# Side-chain replacements in a minibinder against a bacterial NUDIX protein

The target was a bacterial NUDIX domain-containing protein.

Target sequence: MTELLPPWAQLLPKHFTASGFVLRDDRILLVNHRKHHVWIYPGGHVEPNETPDEACLREIFEETGVHCRIVSPRDETLGEPGVVEVLHVPWMVLCERIPTGTEPEHCHIDFAYVCEPLAGEGTHLTEDTRETEGIGWFTLEEMGSLNLFPDFRRQVTKLLSP

Starting minibinder sequence: RRRFDDLLEKVEKFLEKLAKKTGPSKIVVIFVYYYDDDDDDDDTLWLLILLQTPDGKLRFVAVKIRR

Predicted starting complex, target first:
């Protein structure tokens, strides 16, 4: 095994990002990005002094107004506070190519988590209209009429199907 | 170099402690995250380590290095 990444990604700078597949009942929480008119899960860059877990939850709240928890297990007794912090295991870790825009071309190493709203959260959504032009909860059937990135529907099918 | 040696020692001690609880782990992936404050007084280096314990479960940990 000579390479861990596709050849195009090997020479590009890498930025860490985190995102959340926020599920409630048979629905997933999506935002419509204003730039590309595409529905996708909330997420963004991991900031300084932030773990991917923290970035995921912060970005969900910033974009949707929903406080969430990450559902994968975390046994904090396996760590050592201040030295080794136990994180939630991501559902996926992706390498995504980001073409030149406001920044030079780079890749996102994205830590994607499965999340759920905290009790009492998720009924009222607060959209960040500077970056998005739509927000909502969607079933798999309802997603069929949305403009989505390739393969995204397949990923959500795995999460929402029994 | 001394900071890197300290980091390796912390990781080794953690793995030994973990092995007592779960048995020996296999390291799957290590991610390195570095934050350099502009004032150079308080740099942060994280290792994000994906492990597999003998029962096949994956675990994810962050190791923080203080200056």
């Amino acid at each position: 095994m000579t390479e861990l990444l596709p050849p195009w990604a090997q020479l590009l700078p890498k930025h860490f990002t985190a995102s959340g597949f926020v599920l409630r009942d048979d629905r997933i929480l999506l935002v419509n990005h204003r730039k590309h008119h595409v529905w996708i899960y909330p997420g963004g860059h991991v900031e300084p002094n932030e773990t991917p877990d923290e970035a995921c939850l912060r970005e969900i709240f910033e974009e949707t107004g929903v406080h969430c928890r990450i559902v994968s297990p975390r046994d904090e007794t396996l760590g050592e506070p201040g030295v080794v912090e136990v994180l939630h295991v991501p559902w996926m870790v992706l390498c995504e190519r980001i073409p030149t825009g406001t920044e030079p071309e780079h890749c996102h190493i994205d830590f994607a988590y499965v999340c759920e709203p905290l009790a009492g959260e998720g009924t009222h959504l607060t959209e960040d209209t500077r970056e998005t032009e739509g927000i909502g909860w969607f079933t798999l059937e309802e997603m069929g009429s949305l403009n989505l990135f390739p393969d995204f529907r397949r990923q959500v099918t795995k999460l929402l199907s029994p | 170099r001394r900071r890197f040696d300290d980091l390796l020692e912390k990781v080794e001690k953690f793995l030994e402690k973990l092995a007592k609880k779960t048995g020996p782990s296999k390291i799957v992936v290590i991610f390195v995250y570095y934050y350099d404050d502009d004032d150079d007084d308080d740099d942060t280096l994280w290792l994000l380590i994906l492990l597999q314990t003998p029962d096949g479960k994956l675990r994810f940990v962050a190791v923080k290095i203080r200056r």

All structures and outcomes below came from computational prediction, and none was measured in a laboratory.

1. The first variant combined F14Y and K17R in the binder's helix with W46F in its second strand. The starting design had no reliable pose from which to read the old contacts. The variant ranked higher and became the parent sequence, the baseline for comparison. Y14 hydrogen-bonded to the backbone of target L78 and lay against target E80 and V84, while R17 formed a salt bridge with that same E80. F46 nestled against target T51, P52, L87 and F111. The added hydroxyl, the charge pair and the smaller aromatic ring could each have helped.

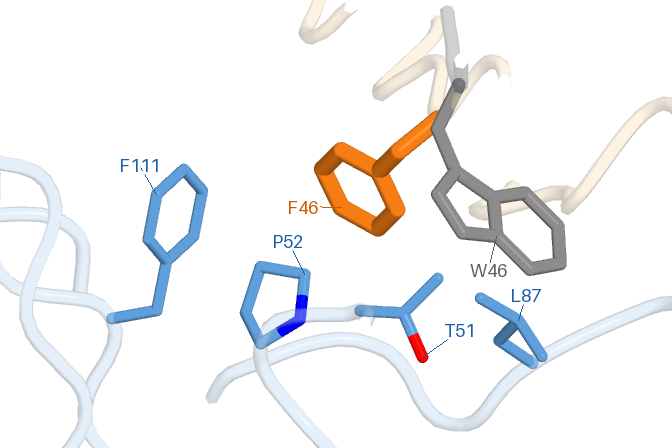
W46F beside target T51, P52, L87 and F111, with the old binder laid onto the new pose and the old side chain gray, the new one orange and target residues blue. In every panel, a dashed line is a polar contact in that particular model; the discussion ignores those that don't recur across predictions.

2. Y14W and F46M altered two of those residues, and Y33W enlarged a first-strand ring that rested on target F16. The predicted loss was large, and the parent sequence was kept. The variant could not be placed with confidence. Tryptophan lacks the hydroxyl of Y14, and methionine lacks the flat face of F46, so either may have loosened the fit.

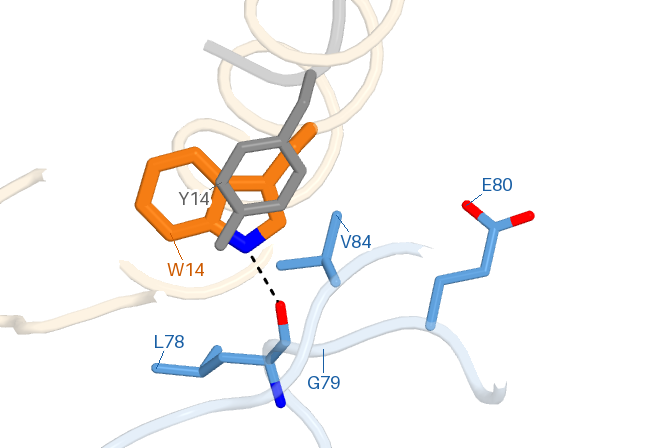
Y14W with target L78, G79, E80 and V84.

3. L48D and K64I were made in the second and third strands. Binder L48 only grazed target V89, P90 and V93. K64 lay along target T51 and L87, formed a salt bridge with target E54 and shared a backbone hydrogen bond with target E85. The variant ranked far lower, had no dependable pose and was dropped. A carboxylate was probably ill-suited to the nonpolar patch, and isoleucine offered neither the reach nor the charge of lysine.

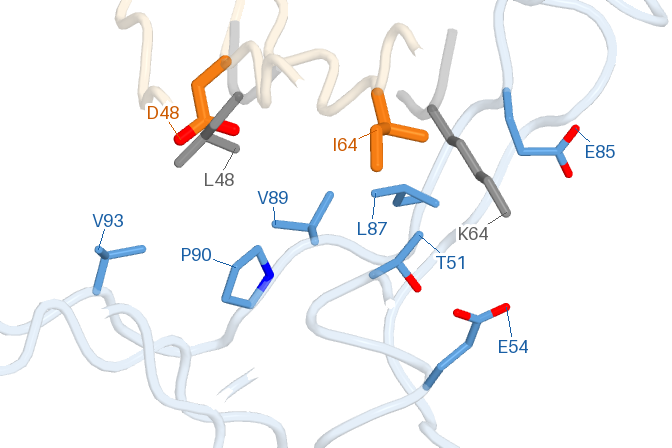
K64I and L48D with target T51, E54, E85, L87, V89, P90 and V93.

4. Y35F removed the hydroxyl from a first-strand residue lying against target P48 and N49, and I65T shrank a third-strand residue touching target V84. The pair was predicted to weaken binding greatly and was discarded. No reliable pose remained. The polar threonine may have covered the valine poorly, or position 35 may have needed a polar group.

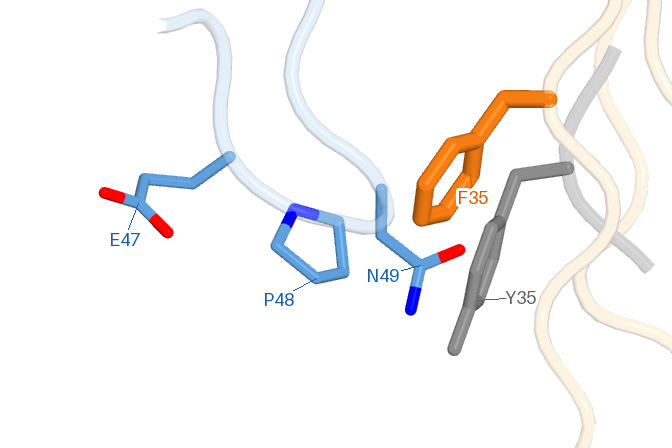
Y35F with target E47, P48 and N49.

5. Y35F was next paired with F46D, which replaced the ring contacting target T51, P52, L87 and F111. This variant also ranked far below the parent sequence and was set aside, its placement uncertain. Burying a charge against this largely hydrophobic surface would be costly, although Y35F, common to both variants, could also have been responsible.

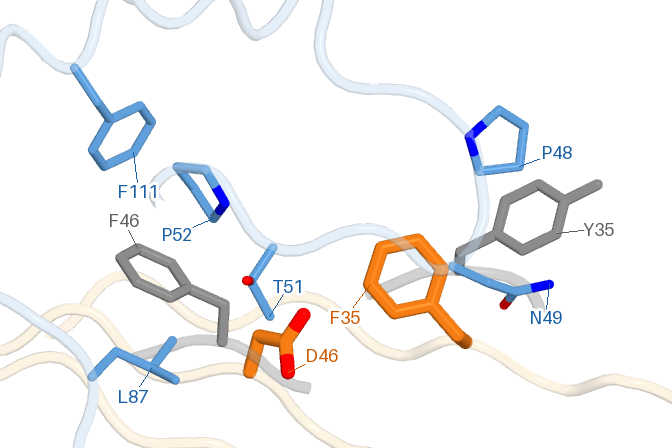
F46D and Y35F with target P48, N49, T51, P52, L87 and F111.

6. V32M and Y35N changed the first strand, where V32 brushed target F16 and Y35 met target P48 and N49. The result was a predicted gain, and both replacements entered the parent sequence. N35 stayed against target N49 and hydrogen-bonded to the backbone of both N49 and E50. Binder M32 made no consistent contact, while K64 gained packing against target E85. A short amide is well suited to exposed loop backbone, making Y35N the likelier, though untested, explanation.

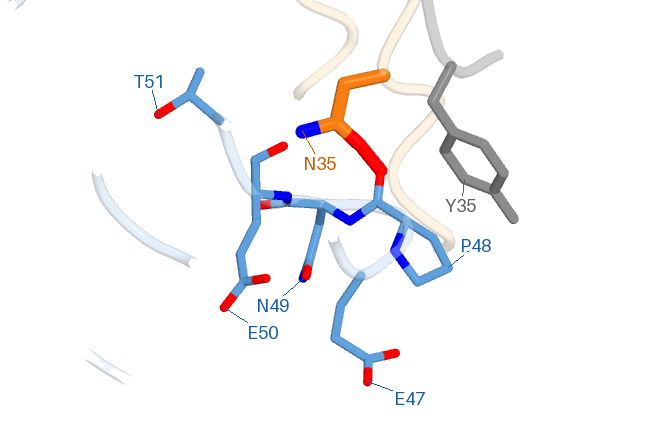
Y35N with target E47, P48, N49, E50 and T51.

7. R17E and L18A in the helix accompanied V63S in the third strand. R17 had paired with target E80, L18 had touched target L78, and V63 had sat against target V84 and V86. Binding was predicted to weaken sharply, so none was retained. The model found no convincing pose. Charge reversal probably set two glutamates against each other, while the smaller side chains gave up hydrophobic contact.

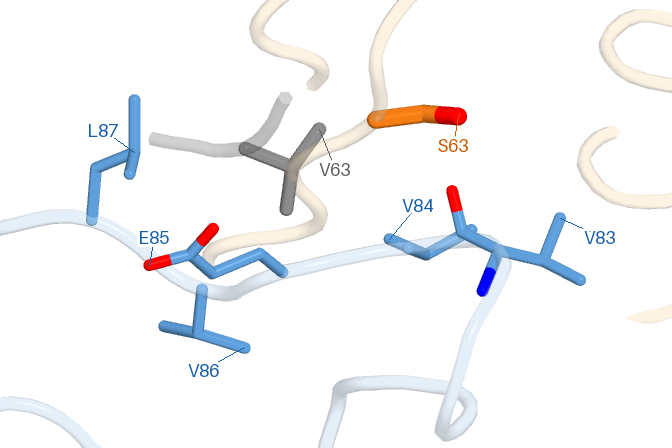
V63S with target V83, V84, E85, V86 and L87, the variant laid onto the earlier design's pose.

8. I30L changed a first-strand residue with no persistent target contact, and L48Y enlarged the leucine now resting on target P90. The variant ranked much lower and was rejected. Its position on the target was unresolved. The tyrosine may have been too bulky for the space beside the proline.

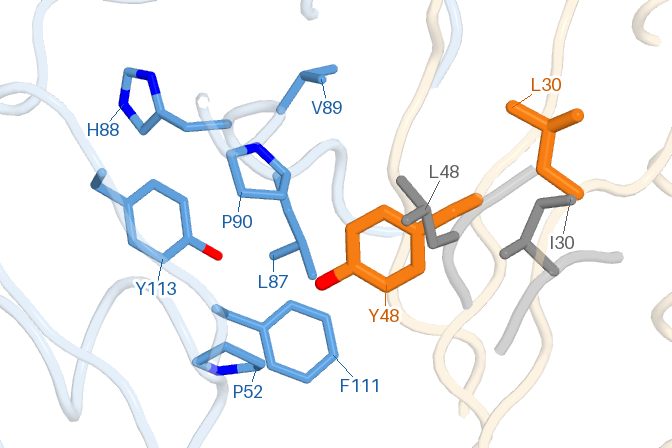
L48Y and I30L with target P52, L87, H88, V89, P90, F111 and Y113.

9. R1M altered the binder's N-terminus and T44S its second strand, neither at a position in regular contact with the target. A predicted loss followed, and the parent sequence stood. The new residues also made no lasting contacts. Elsewhere, binder F46 lost touch with target T51, and K64 lost its salt bridge to target E54 and its packing on target E85. The contacts did not reveal how these remote replacements acted.

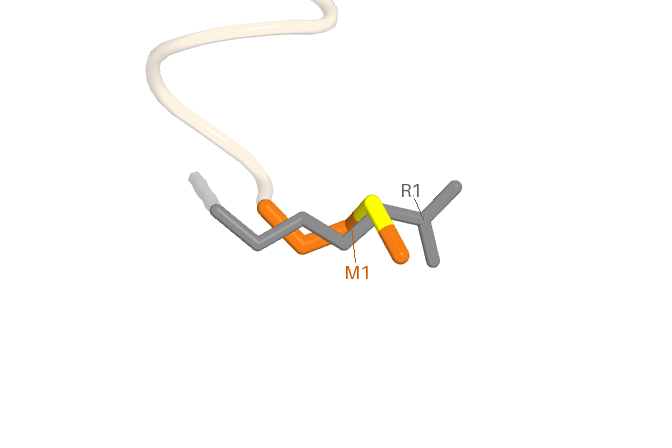
R1M, with no target residue near enough to be drawn.

10. L48V, R59K and A62P were combined. Besides the contact of L48 with target P90, these positions supplied a salt bridge from R59 to target D75 and the packing of A62 against target L87 and V89. A62 also shared a backbone hydrogen bond with that L87. The variant ranked far lower and was abandoned, with no trustworthy pose. Proline lacks a backbone NH and distorts strands, so it plausibly disrupted the pairing, though the two shortened side chains may have contributed.

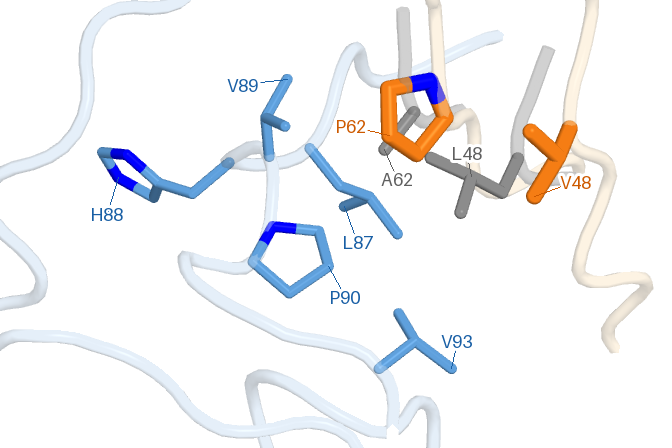
A62P and L48V with target L87, H88, V89, P90 and V93.

11. The next variant carried R17H, F31W and A62V. R17 had bridged to target E80, A62 had adjoined target L87 and V89, and first-strand F31 had packed against target V93, I109 and F111. It produced a large predicted loss and was not adopted. The pose was indeterminate. Mostly neutral histidine would be a poor partner for glutamate, and the two larger side chains may have crowded the hydrophobic contacts.

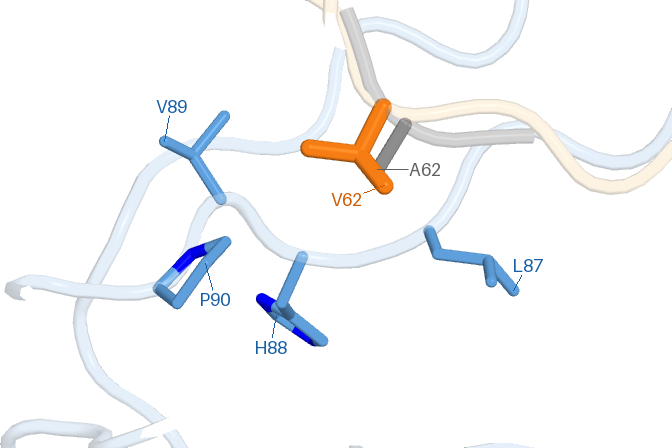
A62V with target L87, H88, V89 and P90.

12. Y14L, L48H and R59V replaced the binder's contacts with target L78, E80 and V84, with target P90, and with target D75, respectively. The ranking fell steeply, leaving the parent sequence unchanged. No pose was well supported. Leucine and valine could not reproduce the side-chain hydrogen bond and salt bridge, and histidine brought polarity to a nonpolar patch, so several causes were possible.

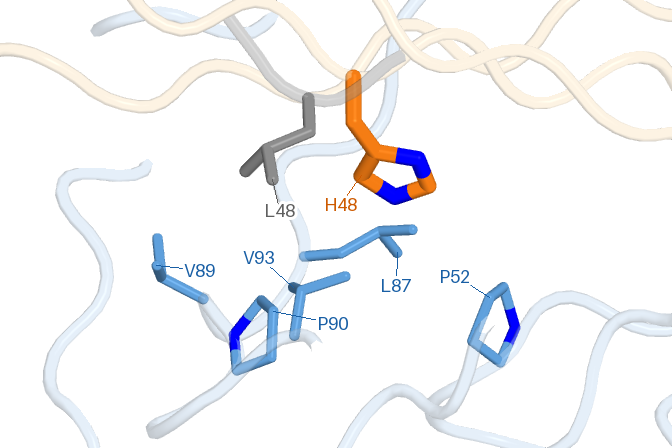
L48H with target P52, L87, V89, P90 and V93, the variant laid onto the earlier design's pose.

13. F31M, L48E and V63G affected one residue in each strand. The originals had covered target V93, I109 and F111, target P90, and target V84 and V86, respectively. The combination was predicted to weaken binding severely and was discarded. It had no settled placement. Losing a ring, adding a charge and removing a side chain probably eroded the hydrophobic face, and glycine also tends to destabilize strands.

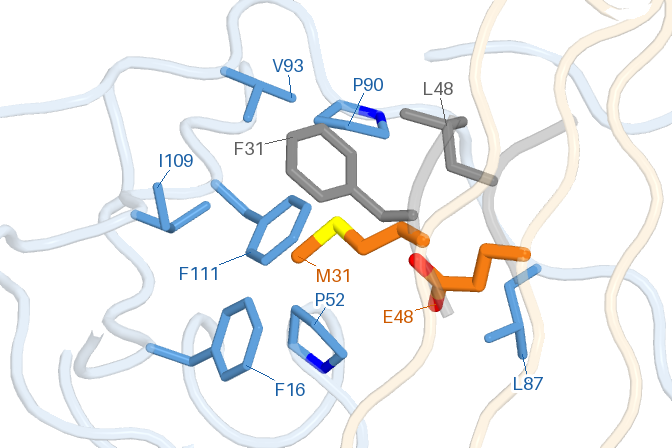
F31M and L48E with target F16, P52, L87, P90, V93, I109 and F111, the variant laid onto the earlier design's pose.

14. K10V in the helix was combined with K26E and I30L in the first strand. None of the old residues touched the target consistently. The variant ranked higher and became the parent sequence. V10 only skimmed target V83, and E26 and L30 made no regular contact. Binder N35 lost its hydrogen bond to target N49, and K64 its packing on target E85, so the contacts did not explain the gain. The tolerance of I30L here pointed toward L48Y as the problem in variant 8.

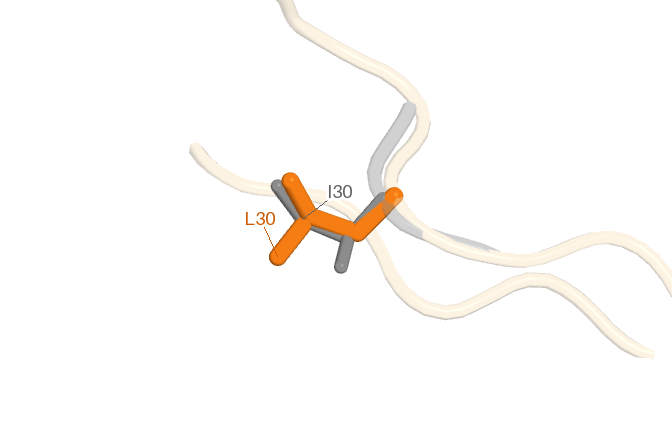
I30L, with no target residue near enough to be drawn.

15. Y33D replaced a ring lying against target F16 and V46, and L58K changed a third-strand residue with no stable target contact. The pair was predicted to strengthen binding, and both were carried forward. D33 still touched target F16, K58 made no persistent contact, and binder N35 recovered its hydrogen bond to the backbone of target N49. A smaller residue at 33 may have let the strand settle against that loop, consistent with the loss in variant 2, which included Y33W. Neither replacement was tested alone.

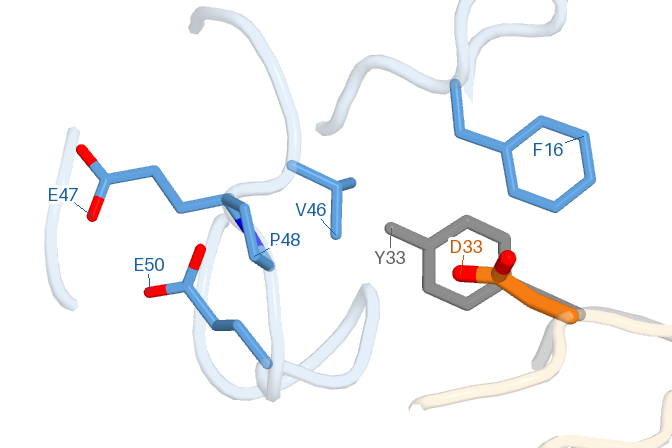
Y33D with target F16, V46, E47, P48 and E50.

16. Y14H and K21E both changed the helix. Y14 had hydrogen-bonded to the backbone of target L78 and packed on target E80 and V84, and K21 had hydrogen-bonded to the backbone of target T77. The variant ranked far lower and was dropped. H14 kept only the contact with target V84, and E21 just grazed target L78. Binder R17 exchanged its salt bridge for hydrogen bonds to the backbone of target T77 and G79, and L48 came away from target P90. Histidine's shorter reach and glutamate's inability to donate a hydrogen bond probably unsettled the helix on this loop.

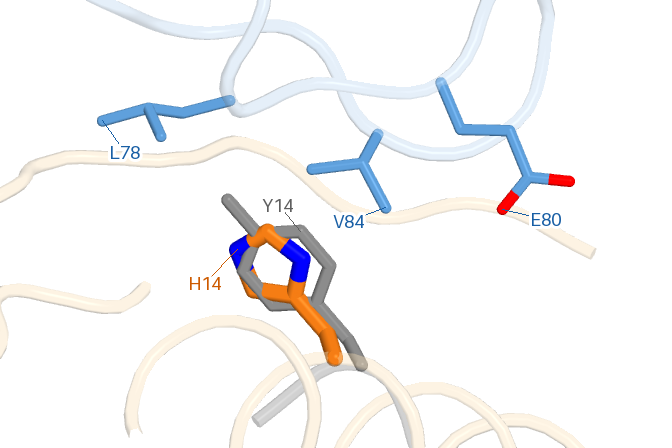
Y14H with target L78, E80 and V84.

17. Y14H was also combined with A62L and K64E. Y14 had engaged target L78, E80 and V84, while A62 and K64 had paired with the backbone of target L87 and E85 and packed among target T51, L87 and V89. The predicted loss was large, and the parent sequence was retained. No credible pose emerged. Beyond the missing tyrosine hydroxyl, leucine may have pushed the paired strands apart, and glutamate added negative charge near target E54 and E85.

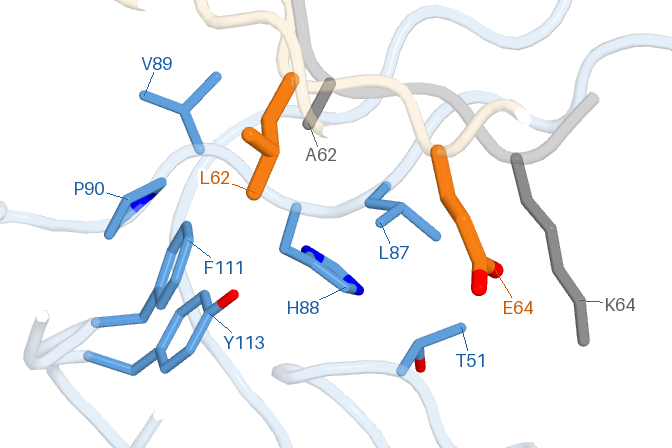
A62L and K64E with target T51, L87, H88, V89, P90, F111 and Y113.

Variant 15 was the best design overall, ranking far above the start with a confidently predicted interface. It carried K10V, F14Y, K17R, K26E, I30L, V32M, Y33D, Y35N, W46F and L58K.

Final minibinder sequence: RRRFDDLLEVVEKYLERLAKKTGPSEIVVLFMDYNDDDDDDDDTLFLLILLQTPDGKKRFVAVKIRR

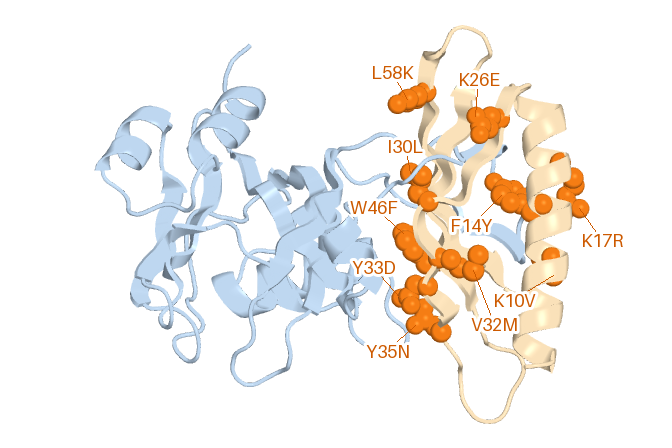
The final complex, with the target pale blue, the binder pale orange and side chains that differ from the start shown as orange spheres.

The predictions favored a binder strand paired with the target's edge, through backbone hydrogen bonds from binder A62, K64 and R66 to target L87, E85 and V83. This strand suited a small residue at 62, a long basic one at 64, and branched hydrophobic residues at 63 and 65 against target V84. Beside it, the preferred binder had phenylalanines at 31 and 46 covering the nonpolar surface around target F111, and leucine at 48 against target P90.

Around that core, the predictions favored hydrogen-bond donors and positive charges. Binder Y14, K21 and N35 reached the backbone of target L78, T77 and N49, while R17 and R59 paired with target E80 and D75. Binder L18 and V61 covered target L78, and a small residue sufficed at 33.

Because replacements were always made in groups, these preferences remain inferences. The predictions argued against charge or altered bulk in the hydrophobic core, proline or glycine in the pairing strand, acidic residues at 17, 21 or 64, and any substitute tried for tyrosine at 14.